The target is a DUF302 domain-containing protein from Pseudomonadota.

Target sequence: MPNCHPSRVIRRGIAAVCAVLGLGASAQAHNALVTFDSARDVAQTVAHLREGLIEQGMTLFAEIDHAAAARTAGLSMPPTRVLIFGNPRAGTPLMLAAPDVALDLPLRVLVRERAGRVEVLMHTVADLGLPAHLQERLAPVIDLVGKRVAQK

Starting minibinder sequence: SKLLEKLAAKIRKEVAKVKAAKAAAPTKSKEAKALFRKLFELYFALTYIEVIIDQIKKGVGPQYSDEELGEIYKLAAKLDPGFGEIFKEWLEEQ

Co-folded model of the target and the binder:
């Protein structure tokens, strides 16, 4: 049967009756990912993406090296890096149209080694909390990342 | 505003044309890269225009400074002189 399924934080309405847990739906929205496989190691993949994103007019706001941070704490993990990138000329009108998306911009790309493979991950645009007609305006960026990862 | 609705419609048509051209272009080509950038700029312009339209509908008027409106004009005109002309005509009515 459907549904006092615990798919959302108590959102509304009637179903206070429902000890419906609600909280699962929020978590699921943030877990939707697009994944690309890279034939390069993590460092090479990051350098290749950085070059391609800059070439297409993106700004690289920050890079986070989680494995390096782990080493300063005396810990170890596989290569794991995050690029934080965007274009203020693109982001500004989106944030004016849908102000809450500012929580999720600028965009992030995760590049990691896992189980002997190098993966590149982004949230799907649907995960960003944009109205559907605005989601289409960010989809080309995910496509750009995927095409760049595949490029030799 | 009827001028801004007309402009948005024209930009949407150009978006459709550029999306089709991009889909037909060889992957990784110089052409495909240029079309990606053009598509993104069309979306910048379209989103700005839609925000202005929504603000007018809500009775608050445009929330952009004169300098920001000037930058929107420059973007529209760069994309297509006709887009710039329509936006300029709207500015002059303000």
């Amino acid at each position: 049967m459907p549904n006092c399924h615990p798919s959302r934080v108590i959102r509304r309405g009637i179903a206070a009756v429902c000890a419906v847990l609600g909280l699962g739906a929020s978590a699921q929205a943030h877990n939707a990912l697009v994944t690309f496989d890279s034939a390069r190691d993590v460092a090479q993949t990051v350098a290749h993406l950085r070059e391609g994103l800059i070439e297409q007019g993106m700004t690289l706001f920050a890079e986070i090296d989680h494995a390096a941070a782990a080493r300063t704490a005396g810990l170890s993990m596989p290569p794991t890096r995050v690029l934080i990138f965007g274009n203020p000329r693109a982001g500004t009108p989106l944030m004016l149209a849908a102000p809450d998306v500012a929580l999720d911009l600028p965009l992030r790309v995760l590049v990691r080694e896992r189980a002997g493979r190098v993966e590149v991950l982004m949230h799907t645009v649907a995960d960003l909390g944009l109205p559907a007609h605005l989601q289409e305006r960010l989809a080309p960026v995910i496509d750009l990342v995927g095409k760049r990862v595949a490029q030799k | 505003s009827k001028l801004l609705e007309k402009l948005a419609a024209k930009i949407r048509k150009e978006v459709a044309k550029v999306k089709a051209a991009k889909a037909a272009a060889p992957t990784k080509s110089k052409e495909a890269k240029a079309l990606f950038r053009k598509l993104f700029e069309l979306y910048f312009a379209l989103t700005y225009i839609e925000v202005i339209i929504d603000q007018i509908k809500k009775g608050v008027g445009p929330q952009y400074s004169d300098e920001e409106l000037g930058e929107i004009y420059k973007l529209a005109a760069k994309l297509d002189p006709g887009f710039g002309e329509i936006f300029k005509e709207w500015l002059e009515e303000q």

Nothing here has been assayed: every structure and every effect on binding is a model's prediction.

Q: For binding to the target, is the T47G candidate an upgrade or a downgrade?

A: A predicted downgrade. T47, on the binder's second helix, rests against target P93 and L94 and hydrogen-bonds to target R137. Glycine has no side chain for either job, which may be why this candidate cannot be placed reliably on the target.

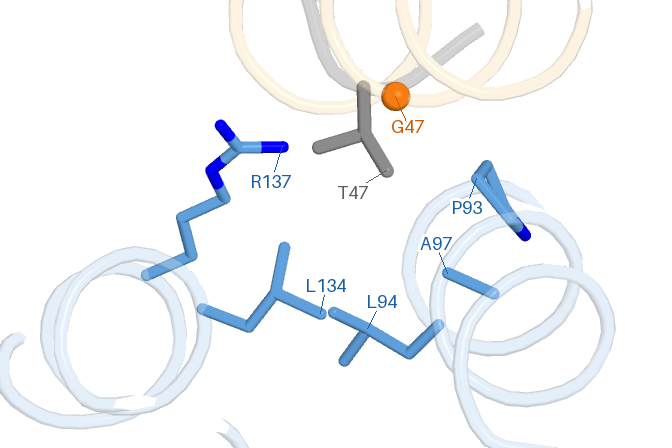
T47G is shown with the old side chain in gray, the new residue in orange, and target residues including P93, L94 and R137 in blue. Dashes in these pictures mark polar contacts in a single prediction; a bond that most other predictions lack is treated as absent in the text.

Q: Is the Y43Q candidate a stronger binder than the best design so far?

A: No, it is predicted to be far weaker. Y43, also on the second helix, lies against target E136 and R137 and hydrogen-bonds to E136. With glutamine, no trustworthy binding position emerges. Glutamine can still form hydrogen bonds, so the missing ring is the likelier problem.

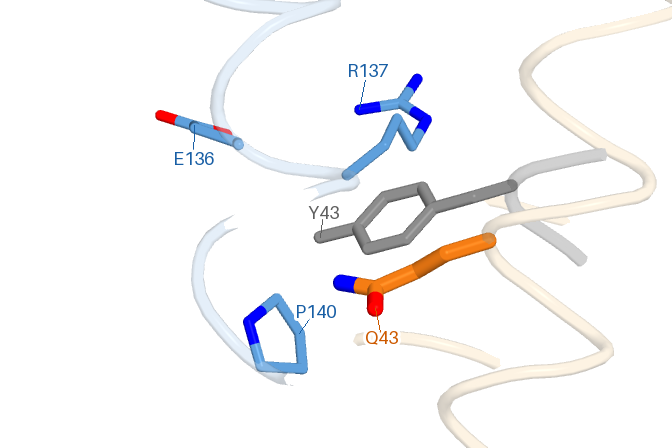
Y43Q is shown with target E136, R137 and P140.

Q: Is Y43L harmful or helpful to the complex?

A: Harmful, by prediction. Leucine is hydrophobic, but its branched shape may be a poor substitute for a flat ring against target E136 and R137. Its own contacts are too uncertain to describe.

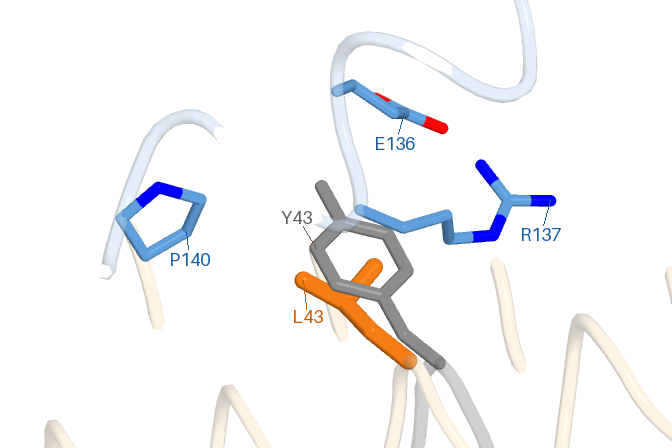
Y43L appears beside target E136, R137 and P140.

Q: Does T27I favour or disfavour binding?

A: It is expected to do neither. T27, in a binder loop, only grazes target K147, and isoleucine finds no lasting partner. The hydrogen bond from binder Y43 to target E136 also disappears, at no evident cost. The start remains the best design so far.

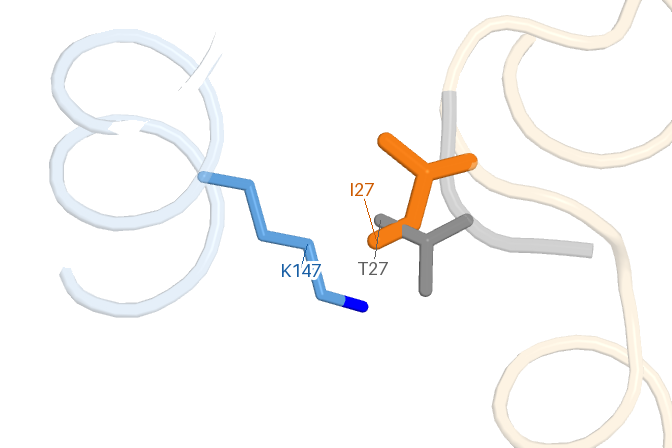
T27I is shown with target K147.

Q: True or false: the F40I candidate binds less tightly than the best design so far?

A: False; computed binding is roughly equal. On the second helix, F40 presses against target V141, whereas isoleucine just brushes V141 and R137. Binder L39 gains contact with target P140, perhaps compensating, while binder Y43 loses its hydrogen bond. The edit is not kept.

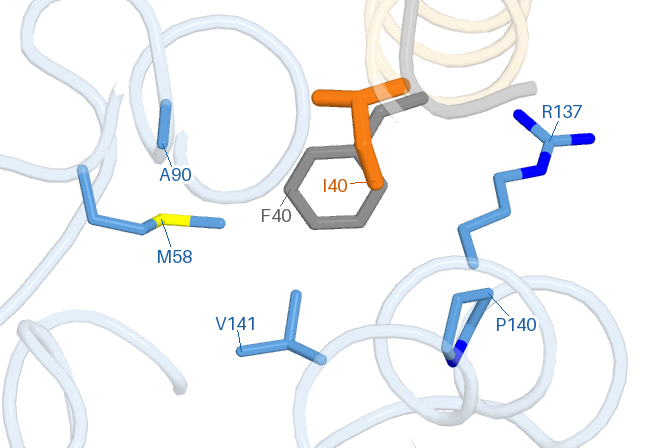
F40I appears among target residues including R137, P140 and V141.

Q: If the K19E candidate were made, would it lose grip on the target?

A: Yes, its grip is predicted to loosen greatly. K19, on the binder's first helix, forms a salt bridge with target E136. Glutamate would set one negative charge near another, so repulsion is a plausible cause, though the candidate's placement is uncertain.

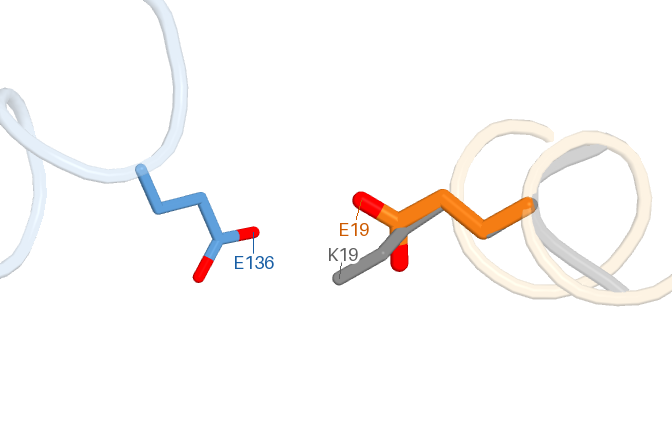
K19E is shown near target E136, with the candidate laid onto the earlier design's pose.

Q: Is the Y43F candidate an upgrade or a downgrade for binding?

A: Neither; the prediction is a sideways move, and tyrosine stays. Phenylalanine gives up the hydrogen bond but still lies against target E136 and R137. Set beside glutamine and leucine, this suggests that the ring matters and the hydroxyl is dispensable.

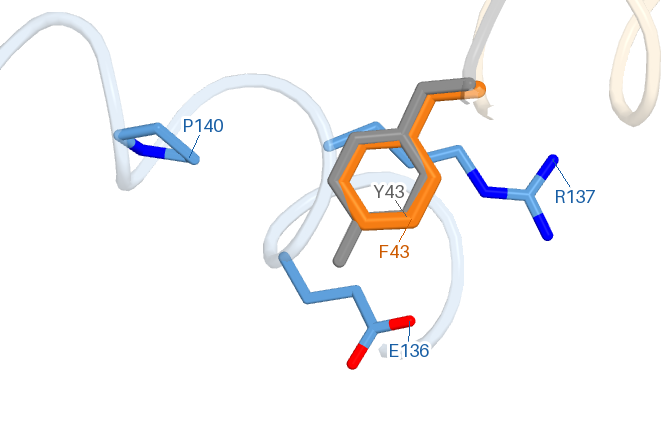
Y43F is shown with target E136, R137 and P140.

Q: Does the F44E candidate bind more strongly than the best design so far?

A: Yes, it is modelled as stronger, and F44E is carried forward. On the second helix, F44 sits against target R89 and A90. Glutamate keeps contact with R89 and adds a salt bridge to it, while binder Y43 loses its hydrogen bond to target E136. A polar side chain seems to suit this spot beside arginine better than a bulky hydrophobic ring.

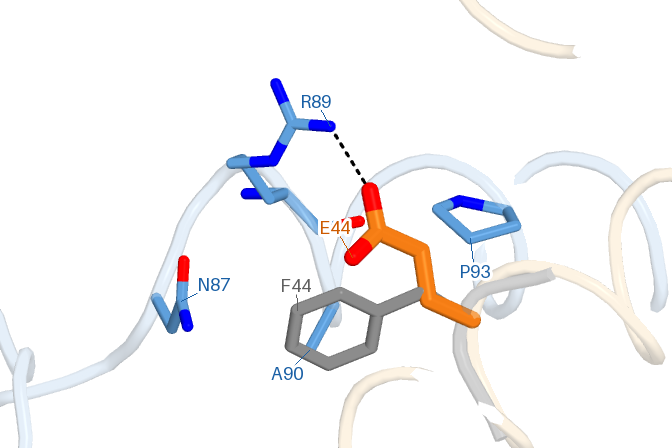
F44E appears beside target N87, R89, A90 and P93.

Q: With E44 in the binder, is Y43L harmful or helpful?

A: Very harmful, according to the prediction. Here the tyrosine leans on target R137, and with leucine the complex again has no dependable arrangement. The gain at binder position 44 apparently cannot make up for losing this ring.

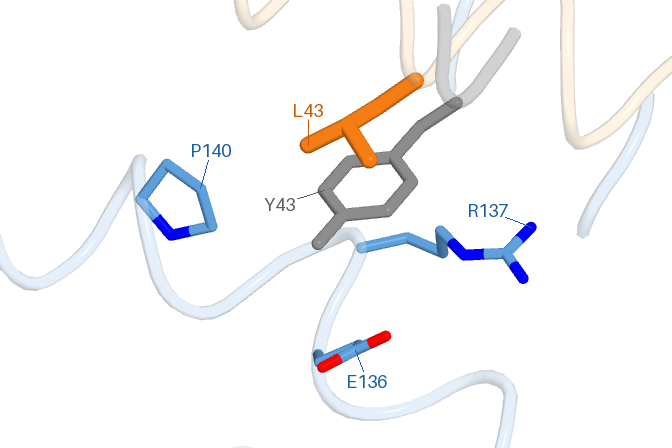
Y43L is drawn with target E136, R137 and P140.

Q: Does Y43W favour or disfavour binding?

A: Neither, as computed, so it is set aside. Tyrosine touches target R137, and the larger tryptophan also reaches E136 and P140. However, binder K22 loses its salt bridge to target D143, and binder F40 its contact with target A90. These changes may offset each other, and another aromatic ring appears acceptable.

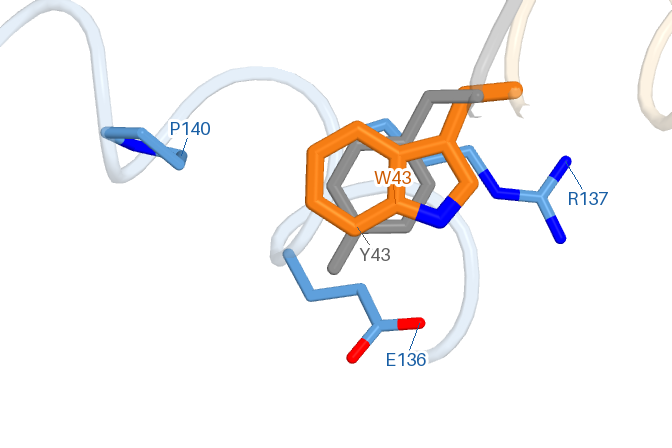
Y43W is shown with target E136, R137 and P140.

Q: True or false: the E44N candidate binds less tightly than the best design so far?

A: False; predicted binding is about equal, and E44 stays. Asparagine trades the salt bridge for a hydrogen bond to the backbone of target R89, and nestles against target A90 and P93. Binder K19 also loses its bridge to target E136. Position 44 therefore seems to reward polarity without requiring a charge.

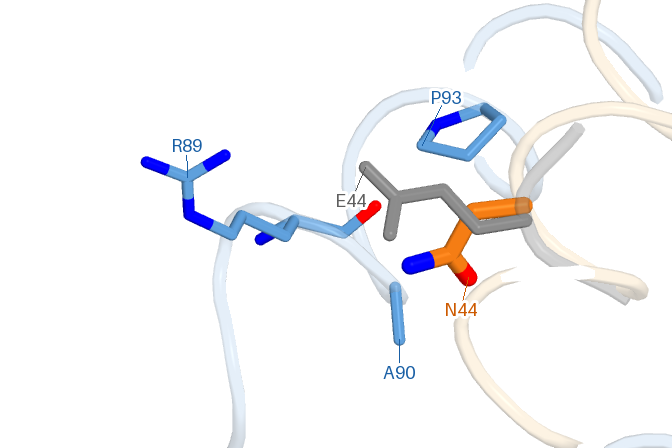
E44N appears beside target R89, A90 and P93.

Q: Would the K22E candidate lose grip on the target?

A: No, its expected grip is about the same, and the edit is not kept. On the first helix, K22 pairs with target D143 but sits near the positive target K147. Glutamate merely skims K147, and the bridge from binder K19 to target E136 is lost. With both charges nearby, neither sign may have much advantage.

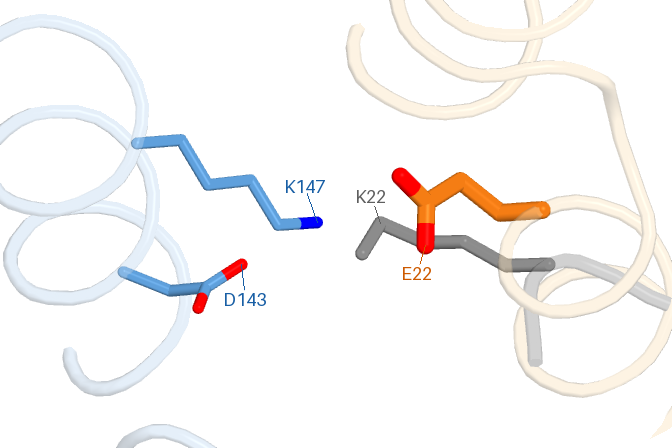
K22E is shown with target D143 and K147.

Q: For binding, is the Y64F candidate an upgrade or a downgrade?

A: A large predicted upgrade, so Y64F joins F44E in the best design so far. In this binder loop, either ring rests on target L96. Removing the hydroxyl may suit that hydrophobic neighbour, but the contacts do not explain so large a gain. Binder K19 loses its bridge to target E136 here too, suggesting that the pairing is optional.

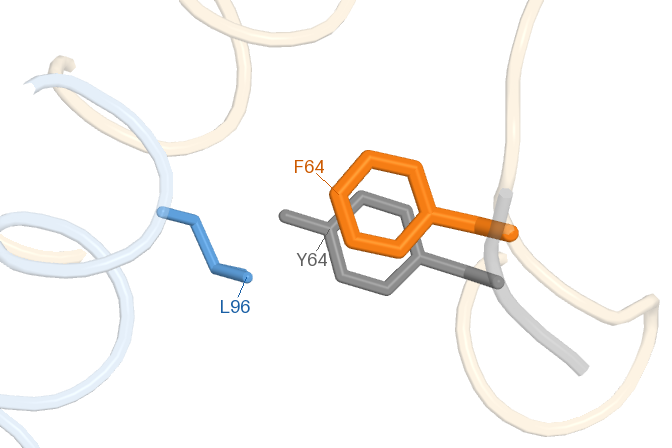
Y64F appears beside target L96.

Q: Is the F36R candidate a stronger binder than the best design so far?

A: No, it is computed to be weaker. F36, on the second helix, fits among target Q56, M58, P140 and L144. Arginine retains only L144 and forms a salt bridge with target D143. Target K147 also gains contact with binder T27 and is no longer close to binder K22. These gains apparently cannot repay uncovering a largely hydrophobic patch.

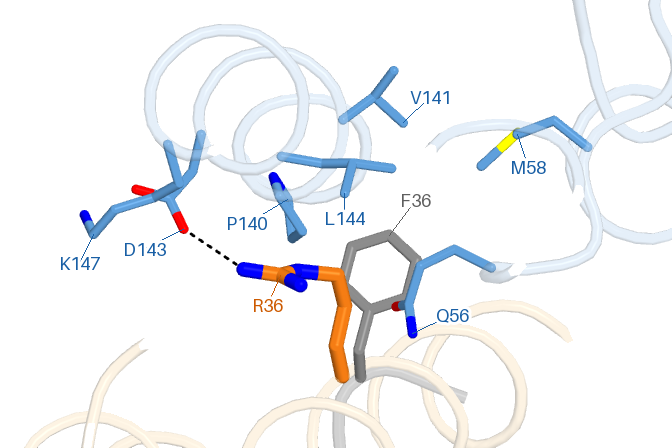
F36R is shown among target residues including Q56, M58, P140, D143 and L144.

Q: Is E50T harmful or helpful to the complex?

A: It is predicted to be very harmful. E50, on the second helix, forms a salt bridge with target R137. Threonine, shorter and uncharged, hardly reaches that arginine, which points to this charge pair as an important anchor.

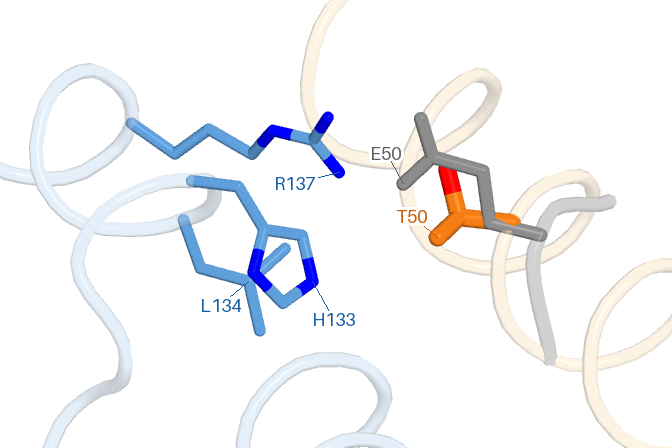
E50T appears beside target H133, L134 and R137.

Q: Does T47I favour or disfavour binding?

A: It strongly disfavours modelled binding. Isoleucine touches target A90, P93, L94 and R137, but lacks threonine's hydrogen bond to R137. Elsewhere, binder K33 and F36 stop packing against target Q56, F36 leaves target M58, and binder R12 approaches the like-charged R137. New contacts from binder R37 to target Q56 and binder F40 to target L144 do not rescue it. The extra bulk may shift the helix; together with glycine, this suggests a site suited to a small hydrogen-bonding side chain.

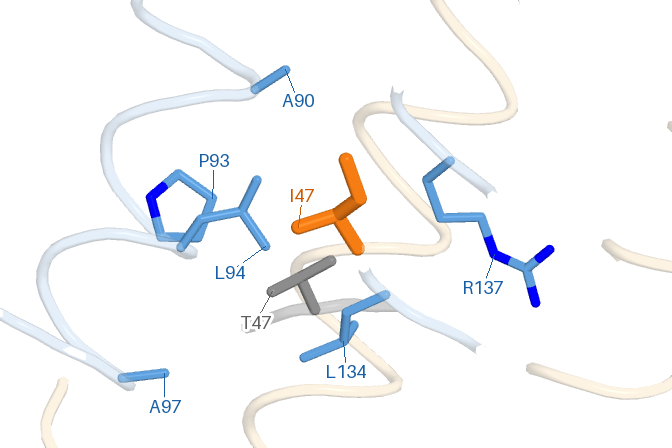
T47I is shown among target residues including A90, P93, L94 and R137.

Q: True or false: the Y48L candidate binds less tightly than the best design so far?

A: True, it is expected to bind less tightly. At this second-helix position, both tyrosine and leucine touch target P93, so the contacts alone give no explanation. Aromatic rings often stack well on proline, which may be what leucine misses.

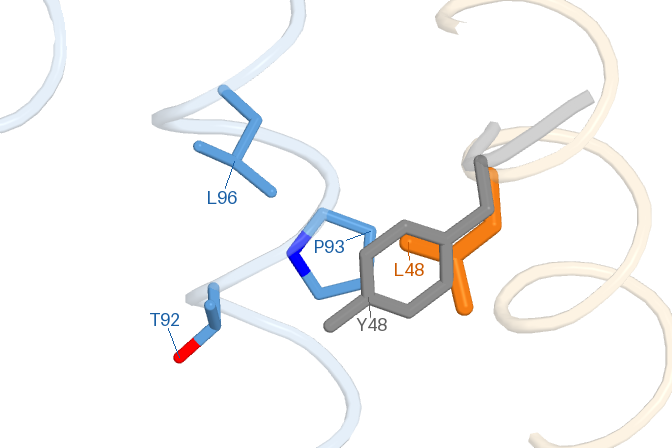
Y48L appears beside target T92, P93 and L96.

Q: If the K28G candidate were made, would it lose grip on the target?

A: No, its grip is predicted to tighten, and K28G is kept. K28, in a binder loop, lies against target Q151. Glycine holds no stable contact, but its neighbour T27 now settles against target K147. A more flexible backbone may let the loop sit more comfortably.

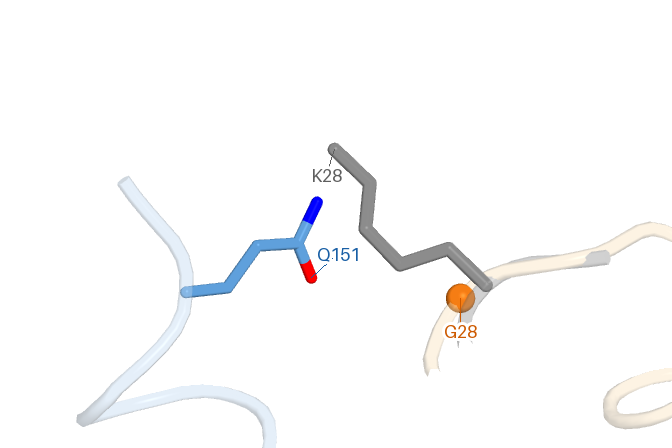
K28G is shown with target Q151.

The best design overall carries K28G, F44E and Y64F. It is predicted to bind far better than the start, and its interface is modelled with confidence.

Final sequence: SKLLEKLAAKIRKEVAKVKAAKAAAPTGSKEAKALFRKLFELYEALTYIEVIIDQIKKGVGPQFSDEELGEIYKLAAKLDPGFGEIFKEWLEEQ

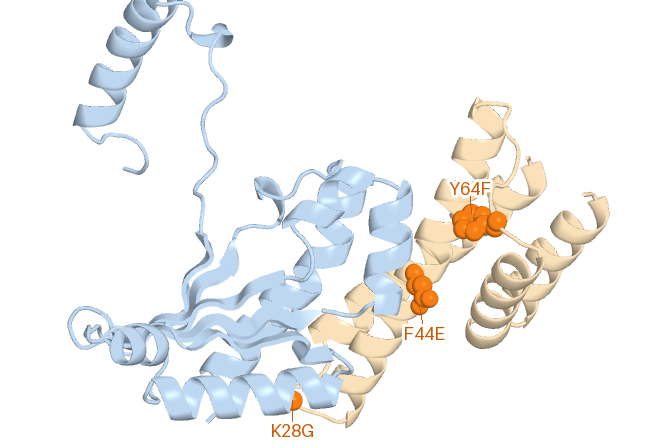
The whole final complex is shown with the target in pale blue, the binder in pale orange, and the side chains that differ from the start as orange spheres.

The predictions favour a binder whose second helix carries most of the interface and surrounds target R137 with an aromatic ring at position 43, a small hydrogen-bonding threonine at 47 and a glutamate at 50. They also favour rings on the target's hydrophobic surfaces: binder F36 on M58, P140 and L144, binder Y48 on P93, and phenylalanine rather than tyrosine at binder position 64 on L96. Near target R89, binder position 44 does better with a polar residue, either glutamate or asparagine, and loop position 28 does better with glycine than lysine.

Binder positions 22, 27 and 40 tolerate the substitutions tried. The predictions argue against glutamine or leucine at 43, glycine or isoleucine at 47, a short neutral side chain at 50, giving up the ring at 36 or 48, and a negative charge at 19 facing target E136.